Shaping a nanobody against a YgiT-type zinc finger protein

The target was a YgiT-type zinc finger domain protein from Euryarchaeota, possibly just one domain of the full protein. The site combined exposed strands, neighboring loops and a largely hydrophobic helix face.

Target sequence: MKCVICKHGELIPGVTSLLFEKNNSTVVIKSVPVHVCDNCGESYVPDETAEKIMALVESVEKQGIIIDVRNFSSEVPAVCS

Starting nanobody: EVQLVESGGGLVQAGGSLRLSCVASGIIAKGFPRAWYRQPPGNERDWVATISRRGAKYADSVKGRFTVSRDNAKNTLYLQMNSLEPEDTATYYCWDHFFHIWGQGTLVTVSS

Co-folded model of the target and the binder:
């Protein structure tokens, strides 16, 4: 749809790699689905995707894992200790 | 549990300067775009500036007067506002593009 920041571009599907931190934990998630403005390049994340990532990062932090690197998945696999 | 807190607003005379801060806490999406918006009294919330890995972008009304920057070590976004005009009077909000979260806002009043 239309970019709300530049008000000129259209949002198109894409992916990106993102790094998240909480306390002592770092989580790198590759291939995160986003929408990107084709005029200004701003990235937009669907609410459902952001919620899944939040839960994943919280889980990694609670397990005491210092660093976790993975591909994004619409189904978050169980993490074995 | 992601939280944005703005500060630095206040009353300033036209031609003056202010520096706003937005501190992020909780889960931090490092390097993902963050933005400043403002809502003038009785009006809609308007985009002001965005900072991303590709640099900063500004609304035409603030180009040359406002500068957005960030301190990744402090998870803090800044907005330096120079040459303020009465039309800049608004509540300024920080926006996290990943989590879709607004701060509570900080009021800037520019008197003539």
């Amino acid at each position: 749809m239309k970019c709300v920041i530049c008000k000129h571009g259209e949002l198109i599907p894409g992916v990106t790699s993102l790094l998240f931190e909480k306390n002592n934990s770092t989580v790198v998630i590759k291939s995160v689905p986003v929408h990107v403005c084709d005029n200004c390049g701003e990235s937009y994340v669907p609410d459902e995707t952001a919620e899944k990532i939040m839960a994943l990062v919280e889980s990694v932090e609670k397990q005491g894992i210092i660093i976790d690197v993975r591909n994004f998945s619409s189904e978050v696999p169980a993490v074995c200790s | 549990e992601v939280q944005l807190v703005e500060s630095g607003g206040g009353l300033v005379q036209a031609g003056g300067s202010l520096r706003l801060s937005c501190v992020a806490s909780g889960i931090i999406a490092k390097g993902f775009p963050r933005a400043w918006y403002r809502q003038p009294p009785g009006n809609e919330r308007d985009w002001v500036a965005t900072i991303s890995r590709r640099g900063a972008k500004y609304a035409d009304s603030v180009k040359g007067r406002f500068t957005v920057s960030r301190d990744n070590a402090k998870n803090t976004l800044y907005l330096q506002m120079n040459s303020l005009e009465p039309e800049d009077t608004a509540t300024y909000y920080c926006w996290d593009h990943f989590f879709h979260i607004w701060g509570q806002g900080t009021l800037v009043t520019v008197s003539s």

All structures and outcomes here were computed, not measured. Numbering runs sequentially along each chain and follows no antibody scheme.

At the outset, the nanobody's first binding loop, CDR1, lay along a target strand, making backbone hydrogen bonds to Leu19 and Glu21. Its third loop, CDR3, set Phe98 and Phe99 against hydrophobic parts of that strand and the helix. Each design was built on the best so far, called the baseline, and compared with it.

Asparagine in place of the nanobody's Gly31 left predicted binding about where it was. Neither residue made steady contact with the target from this CDR1 position, and the glycine stayed.

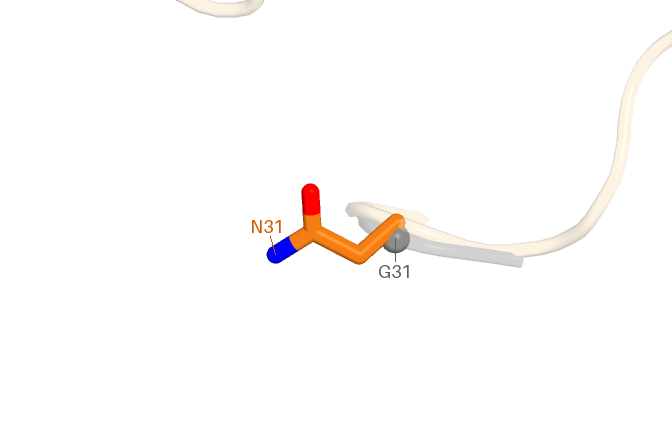
Asparagine in place of Gly31, with old side chains gray, new ones orange and target residues blue, though none is near enough to appear here. These views use one predicted model apiece and draw its polar contacts as dashes; only those that persist from model to model count as bonds in the text.

With leucine in place of Phe32 in CDR1, the design ranked below the baseline for predicted binding. The ring had touched the target's Leu18, Ser43 and Val45, whereas leucine reached only Leu18. Despite new contacts elsewhere, the smaller side chain seemed a poor bridge between these stretches of the target.

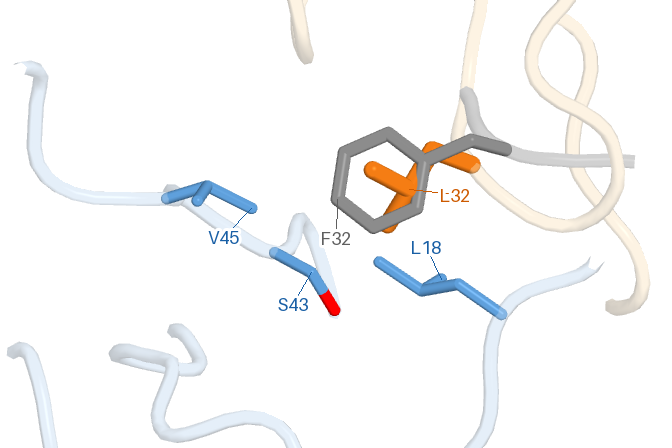
Leucine in place of Phe32, beside target Leu18, Ser43 and Val45.

A design with isoleucine in place of Phe32 and leucine in place of Phe98 was predicted to bind less readily than the baseline. Position 32 again kept only target Leu18, while position 98 held target Phe20 and Val45 but lost Leu18, Ala50 and Ile53. Both changes reduced packing, so neither could be blamed alone.

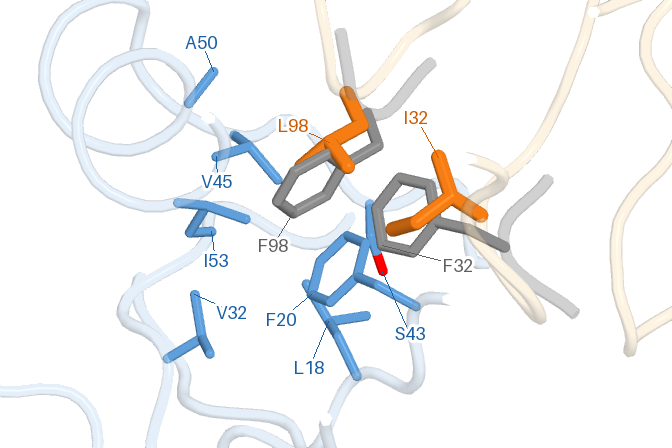
Isoleucine in place of Phe32 and leucine in place of Phe98, near target Leu18, Phe20, Ser43 and Val45.

On its own, valine in place of Phe98 pushed predicted binding downward. Valine still met the target's Phe20 and Val45 but fell short of Leu18, Ala50 and Ile53. The nanobody's Phe99 picked up Ile53, apparently without replacing a ring that had spanned strand and helix.

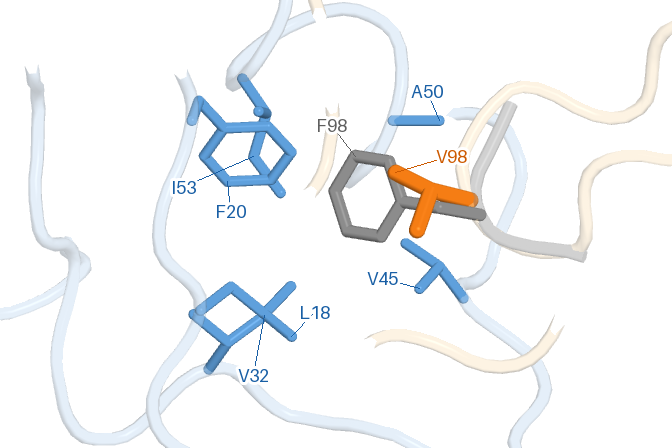
Valine in place of Phe98, among target Leu18, Phe20, Val45, Ala50 and Ile53.

Arginine in place of both Pro33 in CDR1 and Lys57 in CDR2 ranked far above the baseline for predicted binding, and the pair was carried forward. Proline had only grazed the target's Glu42. Arg33 formed a salt bridge with it, leaned on target Ile5 and hydrogen-bonded to the backbone of target Ser43. Position 57 moved its packing and hydrogen bond from target Cys40 to Ile5. Arginine's long stem and positive tip plausibly suited this mixed hydrophobic and acidic surface, though this design could not divide the credit.

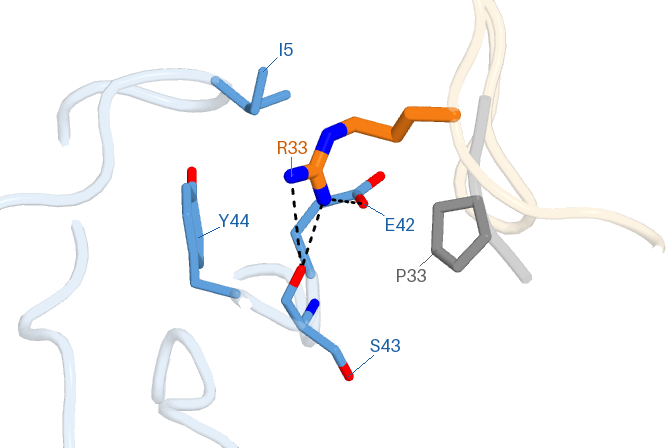
Arginine in place of Pro33, with target Ile5, Glu42, Ser43 and Tyr44.

With aspartate in place of His97 in CDR3, the nanobody was expected to bind more readily, and this became the baseline. Histidine had no steady target contact by this stage, and aspartate made none. The benefit may have been indirect: the nanobody's Arg53 gained hydrogen bonds to target Thr16 and the Ser17 backbone, and its Arg57 settled against target Glu42.

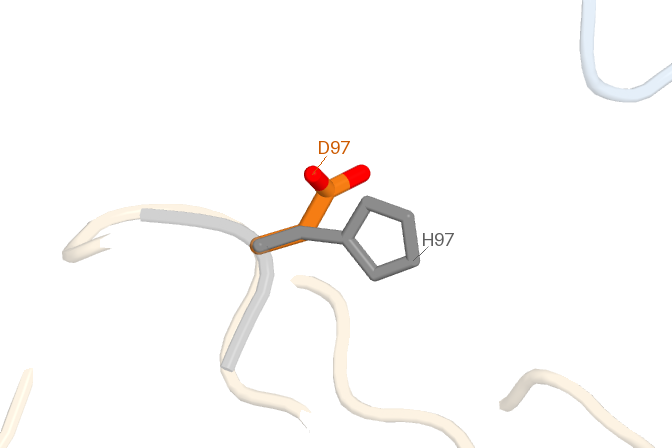
Aspartate in place of His97, with no target residue close enough to show.

Tyrosine in place of the nanobody's Phe99 moved predicted binding down. Both rings rested on Met54 of the target helix, so their contacts did not explain the drop. The added hydroxyl may have been unwelcome in hydrophobic surroundings.

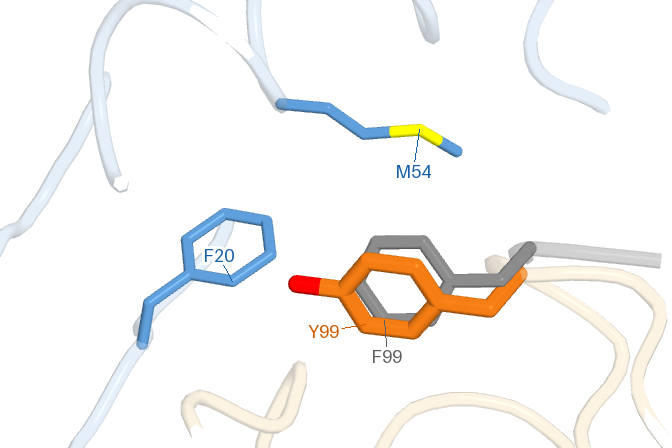
Tyrosine in place of Phe99, beside target Phe20 and Met54.

Leucine in place of Lys30 in CDR1 ranked about level with the baseline for predicted binding and was not adopted. The salt bridge to target Glu21 disappeared, but the backbone hydrogen bond to target Leu19 survived, as did packing against both residues. That charge pair therefore looked dispensable.

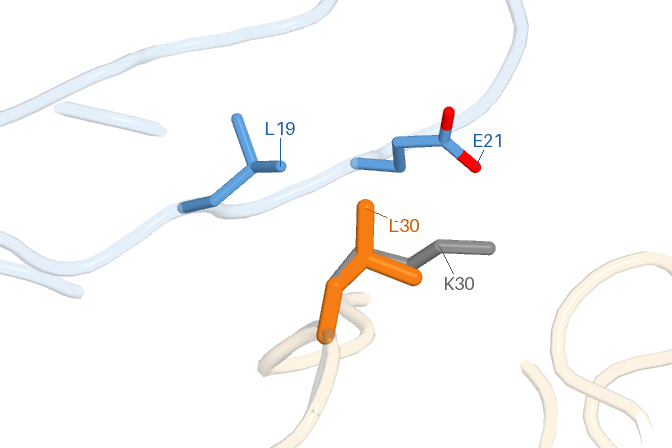
Leucine in place of Lys30, beside target Leu19 and Glu21.

Valine in place of Phe98, now tried on the updated baseline, was predicted to bind far less readily. Of the ring's target partners, only Phe20 remained, with Leu18, Val45, Ala50 and Ile53 all lost. The polar contacts acquired elsewhere apparently could not substitute for filling this hydrophobic patch.

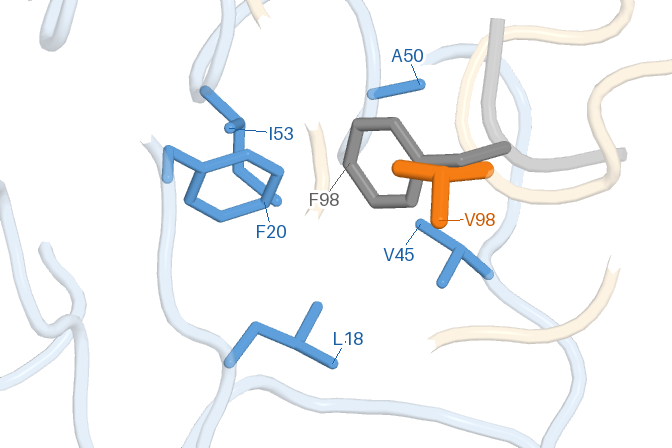
Valine in place of Phe98, with target Leu18, Phe20, Val45, Ala50 and Ile53.

Asparagine in place of Gly31, also tried on the updated baseline, pushed predicted binding upward and was kept. Where glycine had no steady contact, asparagine hydrogen-bonded to the target backbone at Ser17 and Leu19 and nestled against Leu18 and Leu19. The nanobody's framework residue Asn75 also gained a hydrogen bond to target Glu21. An amide can both donate and accept hydrogen bonds, which suits an exposed strand edge. Since this change had earlier been neutral, the intervening changes may have brought the strand within reach.

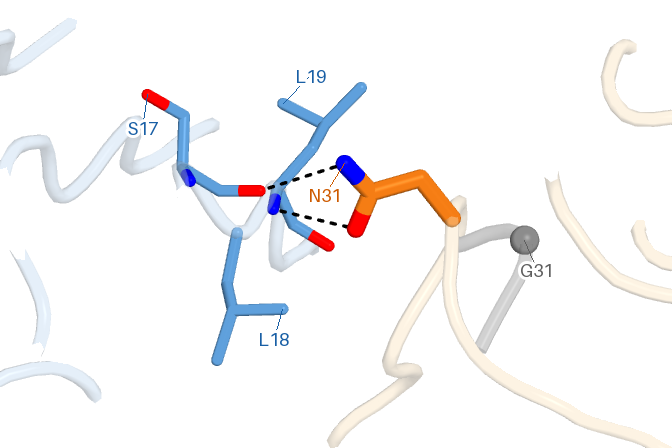
Asparagine in place of Gly31, alongside target Ser17, Leu18 and Leu19.

Phenylalanine in place of Ile28 in CDR1 ranked far below the baseline for predicted binding. Isoleucine's backbone had hydrogen-bonded to that of target Glu21, while phenylalanine merely brushed target Leu19, Phe20 and Glu21. The bond from nanobody Asn75 went too. Isoleucine branches close to the backbone and may have supported the extended shape needed for pairing.

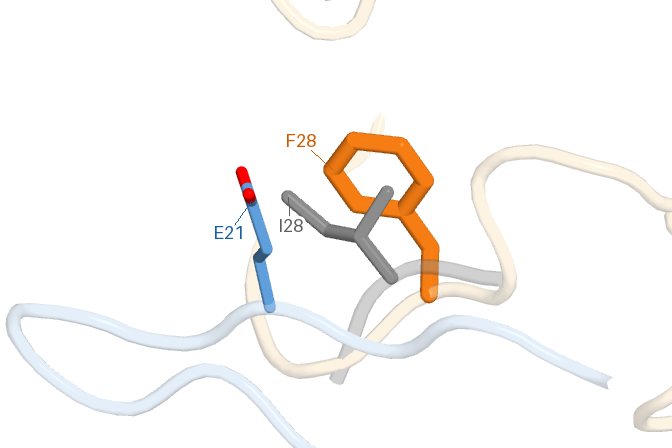
Phenylalanine in place of Ile28, near target Glu21.

With leucine in place of Arg33, the nanobody was expected to bind much less readily. Leucine made no steady contact, giving up target Ile5, Glu42 and Ser43, and the nanobody shifted on the target. Its Arg34 took over the salt bridge to Glu42, but its Asn31 lost the hydrogen bonds to the target strand. A nearby charge was apparently not enough.

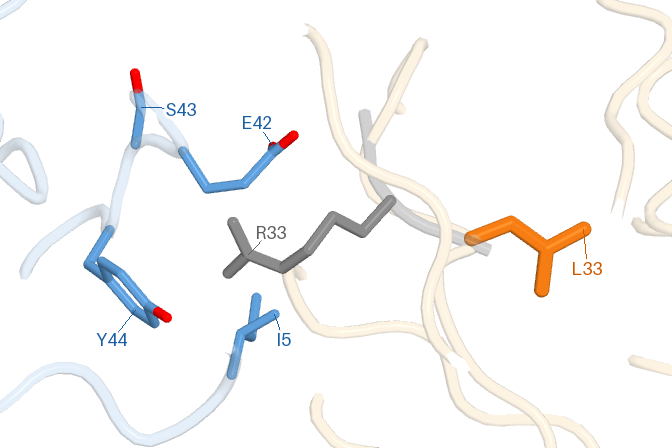
Leucine in place of Arg33, with target Ile5, Glu42, Ser43 and Tyr44.

Tyrosine in place of Lys30 lowered predicted binding. It kept the backbone bond to target Leu19 and traded the salt bridge with target Glu21 for a hydrogen bond. Because leucine had been tolerated here, lost charge seemed a weak explanation. The bulky ring may instead have disturbed its neighbors, as nanobody Asn31 and Phe32 stopped packing against target Leu19 and Leu18, respectively.

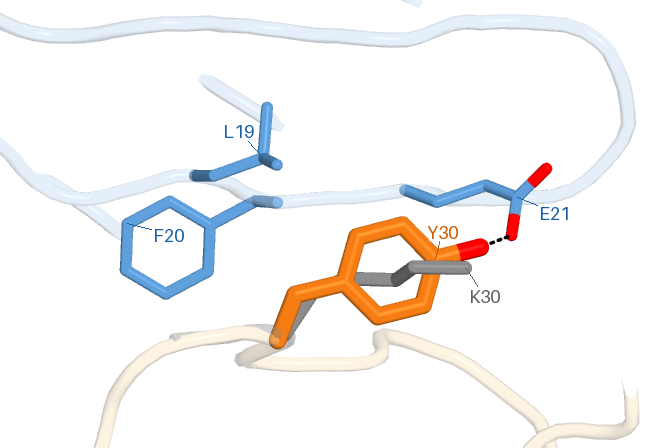
Tyrosine in place of Lys30, beside target Leu19, Phe20 and Glu21.

Histidine in place of Arg33 ranked far lower than the baseline for predicted binding. It preserved the packing against target Ile5 and Glu42 and the hydrogen bond to the Ser43 backbone, but not the salt bridge. Histidine is shorter and mostly uncharged at neutral pH, so this pointed to the charge pair as a major part of arginine's contribution.

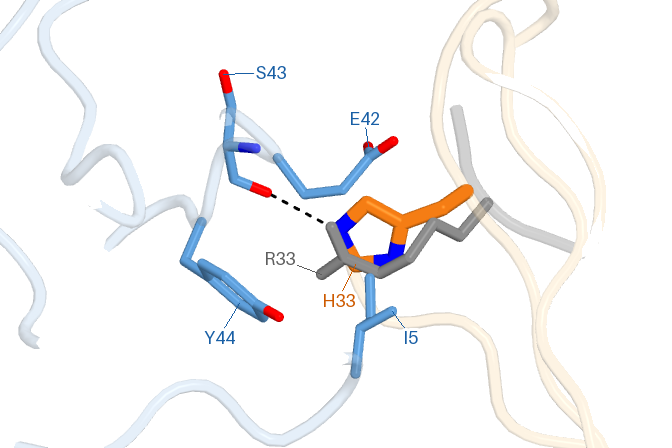
Histidine in place of Arg33, near target Ile5, Glu42, Ser43 and Tyr44.

A design with isoleucine in place of Phe98 was predicted to bind far less readily than the baseline. Isoleucine retained target Phe20 and Val45 but missed Ala50 and Ile53 on the helix. As with valine, being hydrophobic seemed insufficient without the ring's reach.

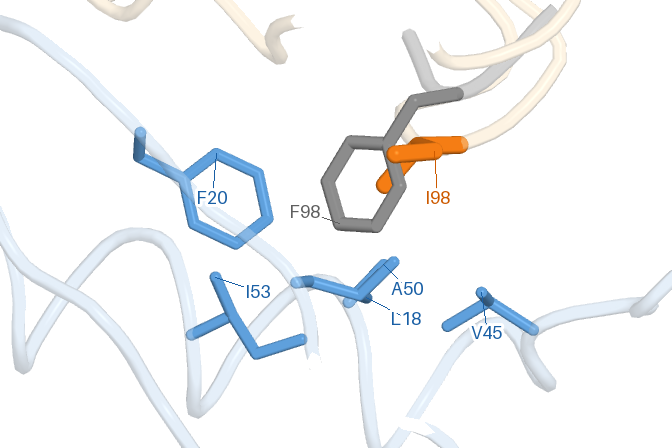
Isoleucine in place of Phe98, among target Leu18, Phe20, Val45, Ala50 and Ile53.

Alanine in place of Arg33 sent predicted binding sharply downward. It only skimmed target Glu42, losing the salt bridge along with the contacts to target Ile5 and Ser43. A methyl group offers neither length nor charge, which probably explained the loss.

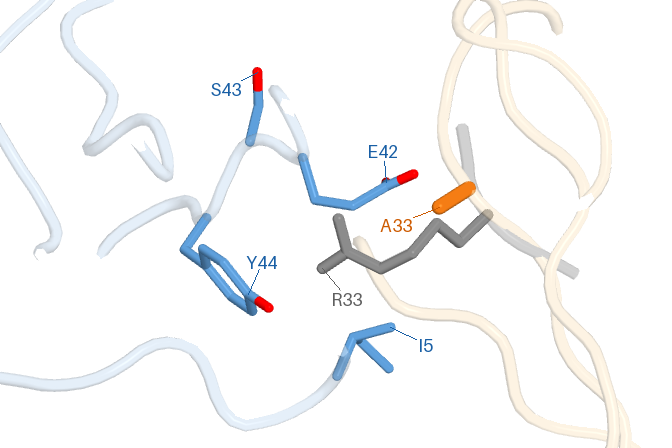
Alanine in place of Arg33, with target Ile5, Glu42, Ser43 and Tyr44.

The best design overall carried asparagine in place of Gly31, arginine in place of Pro33 and Lys57, and aspartate in place of His97. It ranked far above the starting nanobody for predicted binding, and its interface was modelled with confidence.

Final nanobody: EVQLVESGGGLVQAGGSLRLSCVASGIIAKNFRRAWYRQPPGNERDWVATISRRGARYADSVKGRFTVSRDNAKNTLYLQMNSLEPEDTATYYCWDDFFHIWGQGTLVTVSS

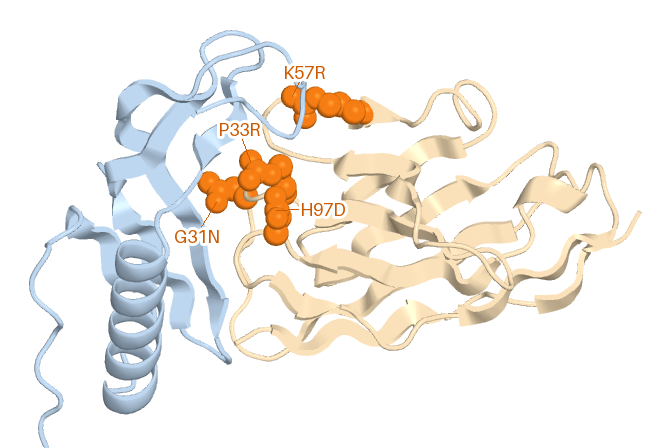
The final complex, with the target pale blue, the nanobody pale orange and the changed side chains as orange spheres.

The predictions favored a binder that served three parts of this target. At the hydrophobic patch, they preferred phenylalanine at nanobody positions 32, 98 and 99, with Phe98 stretching from target Phe20 and Val45 to the helix. Smaller aliphatic side chains at 32 or 98, and tyrosine at 99, were the choices to avoid.

Around target Glu42, they favored long, positive side chains. The nanobody's Arg33 and Arg57 both ended up in salt bridges with it, and leucine, histidine and alanine were all poor substitutes at 33. Aspartate at 97 helped without a steady contact of its own.

Along the target strand from Ser17 to Glu21, they favored intact backbone pairing, with isoleucine at nanobody position 28, lysine or leucine at 30 and, once the other changes were present, asparagine at 31. The aromatic rings tried at 28 and 30 both weakened predicted binding.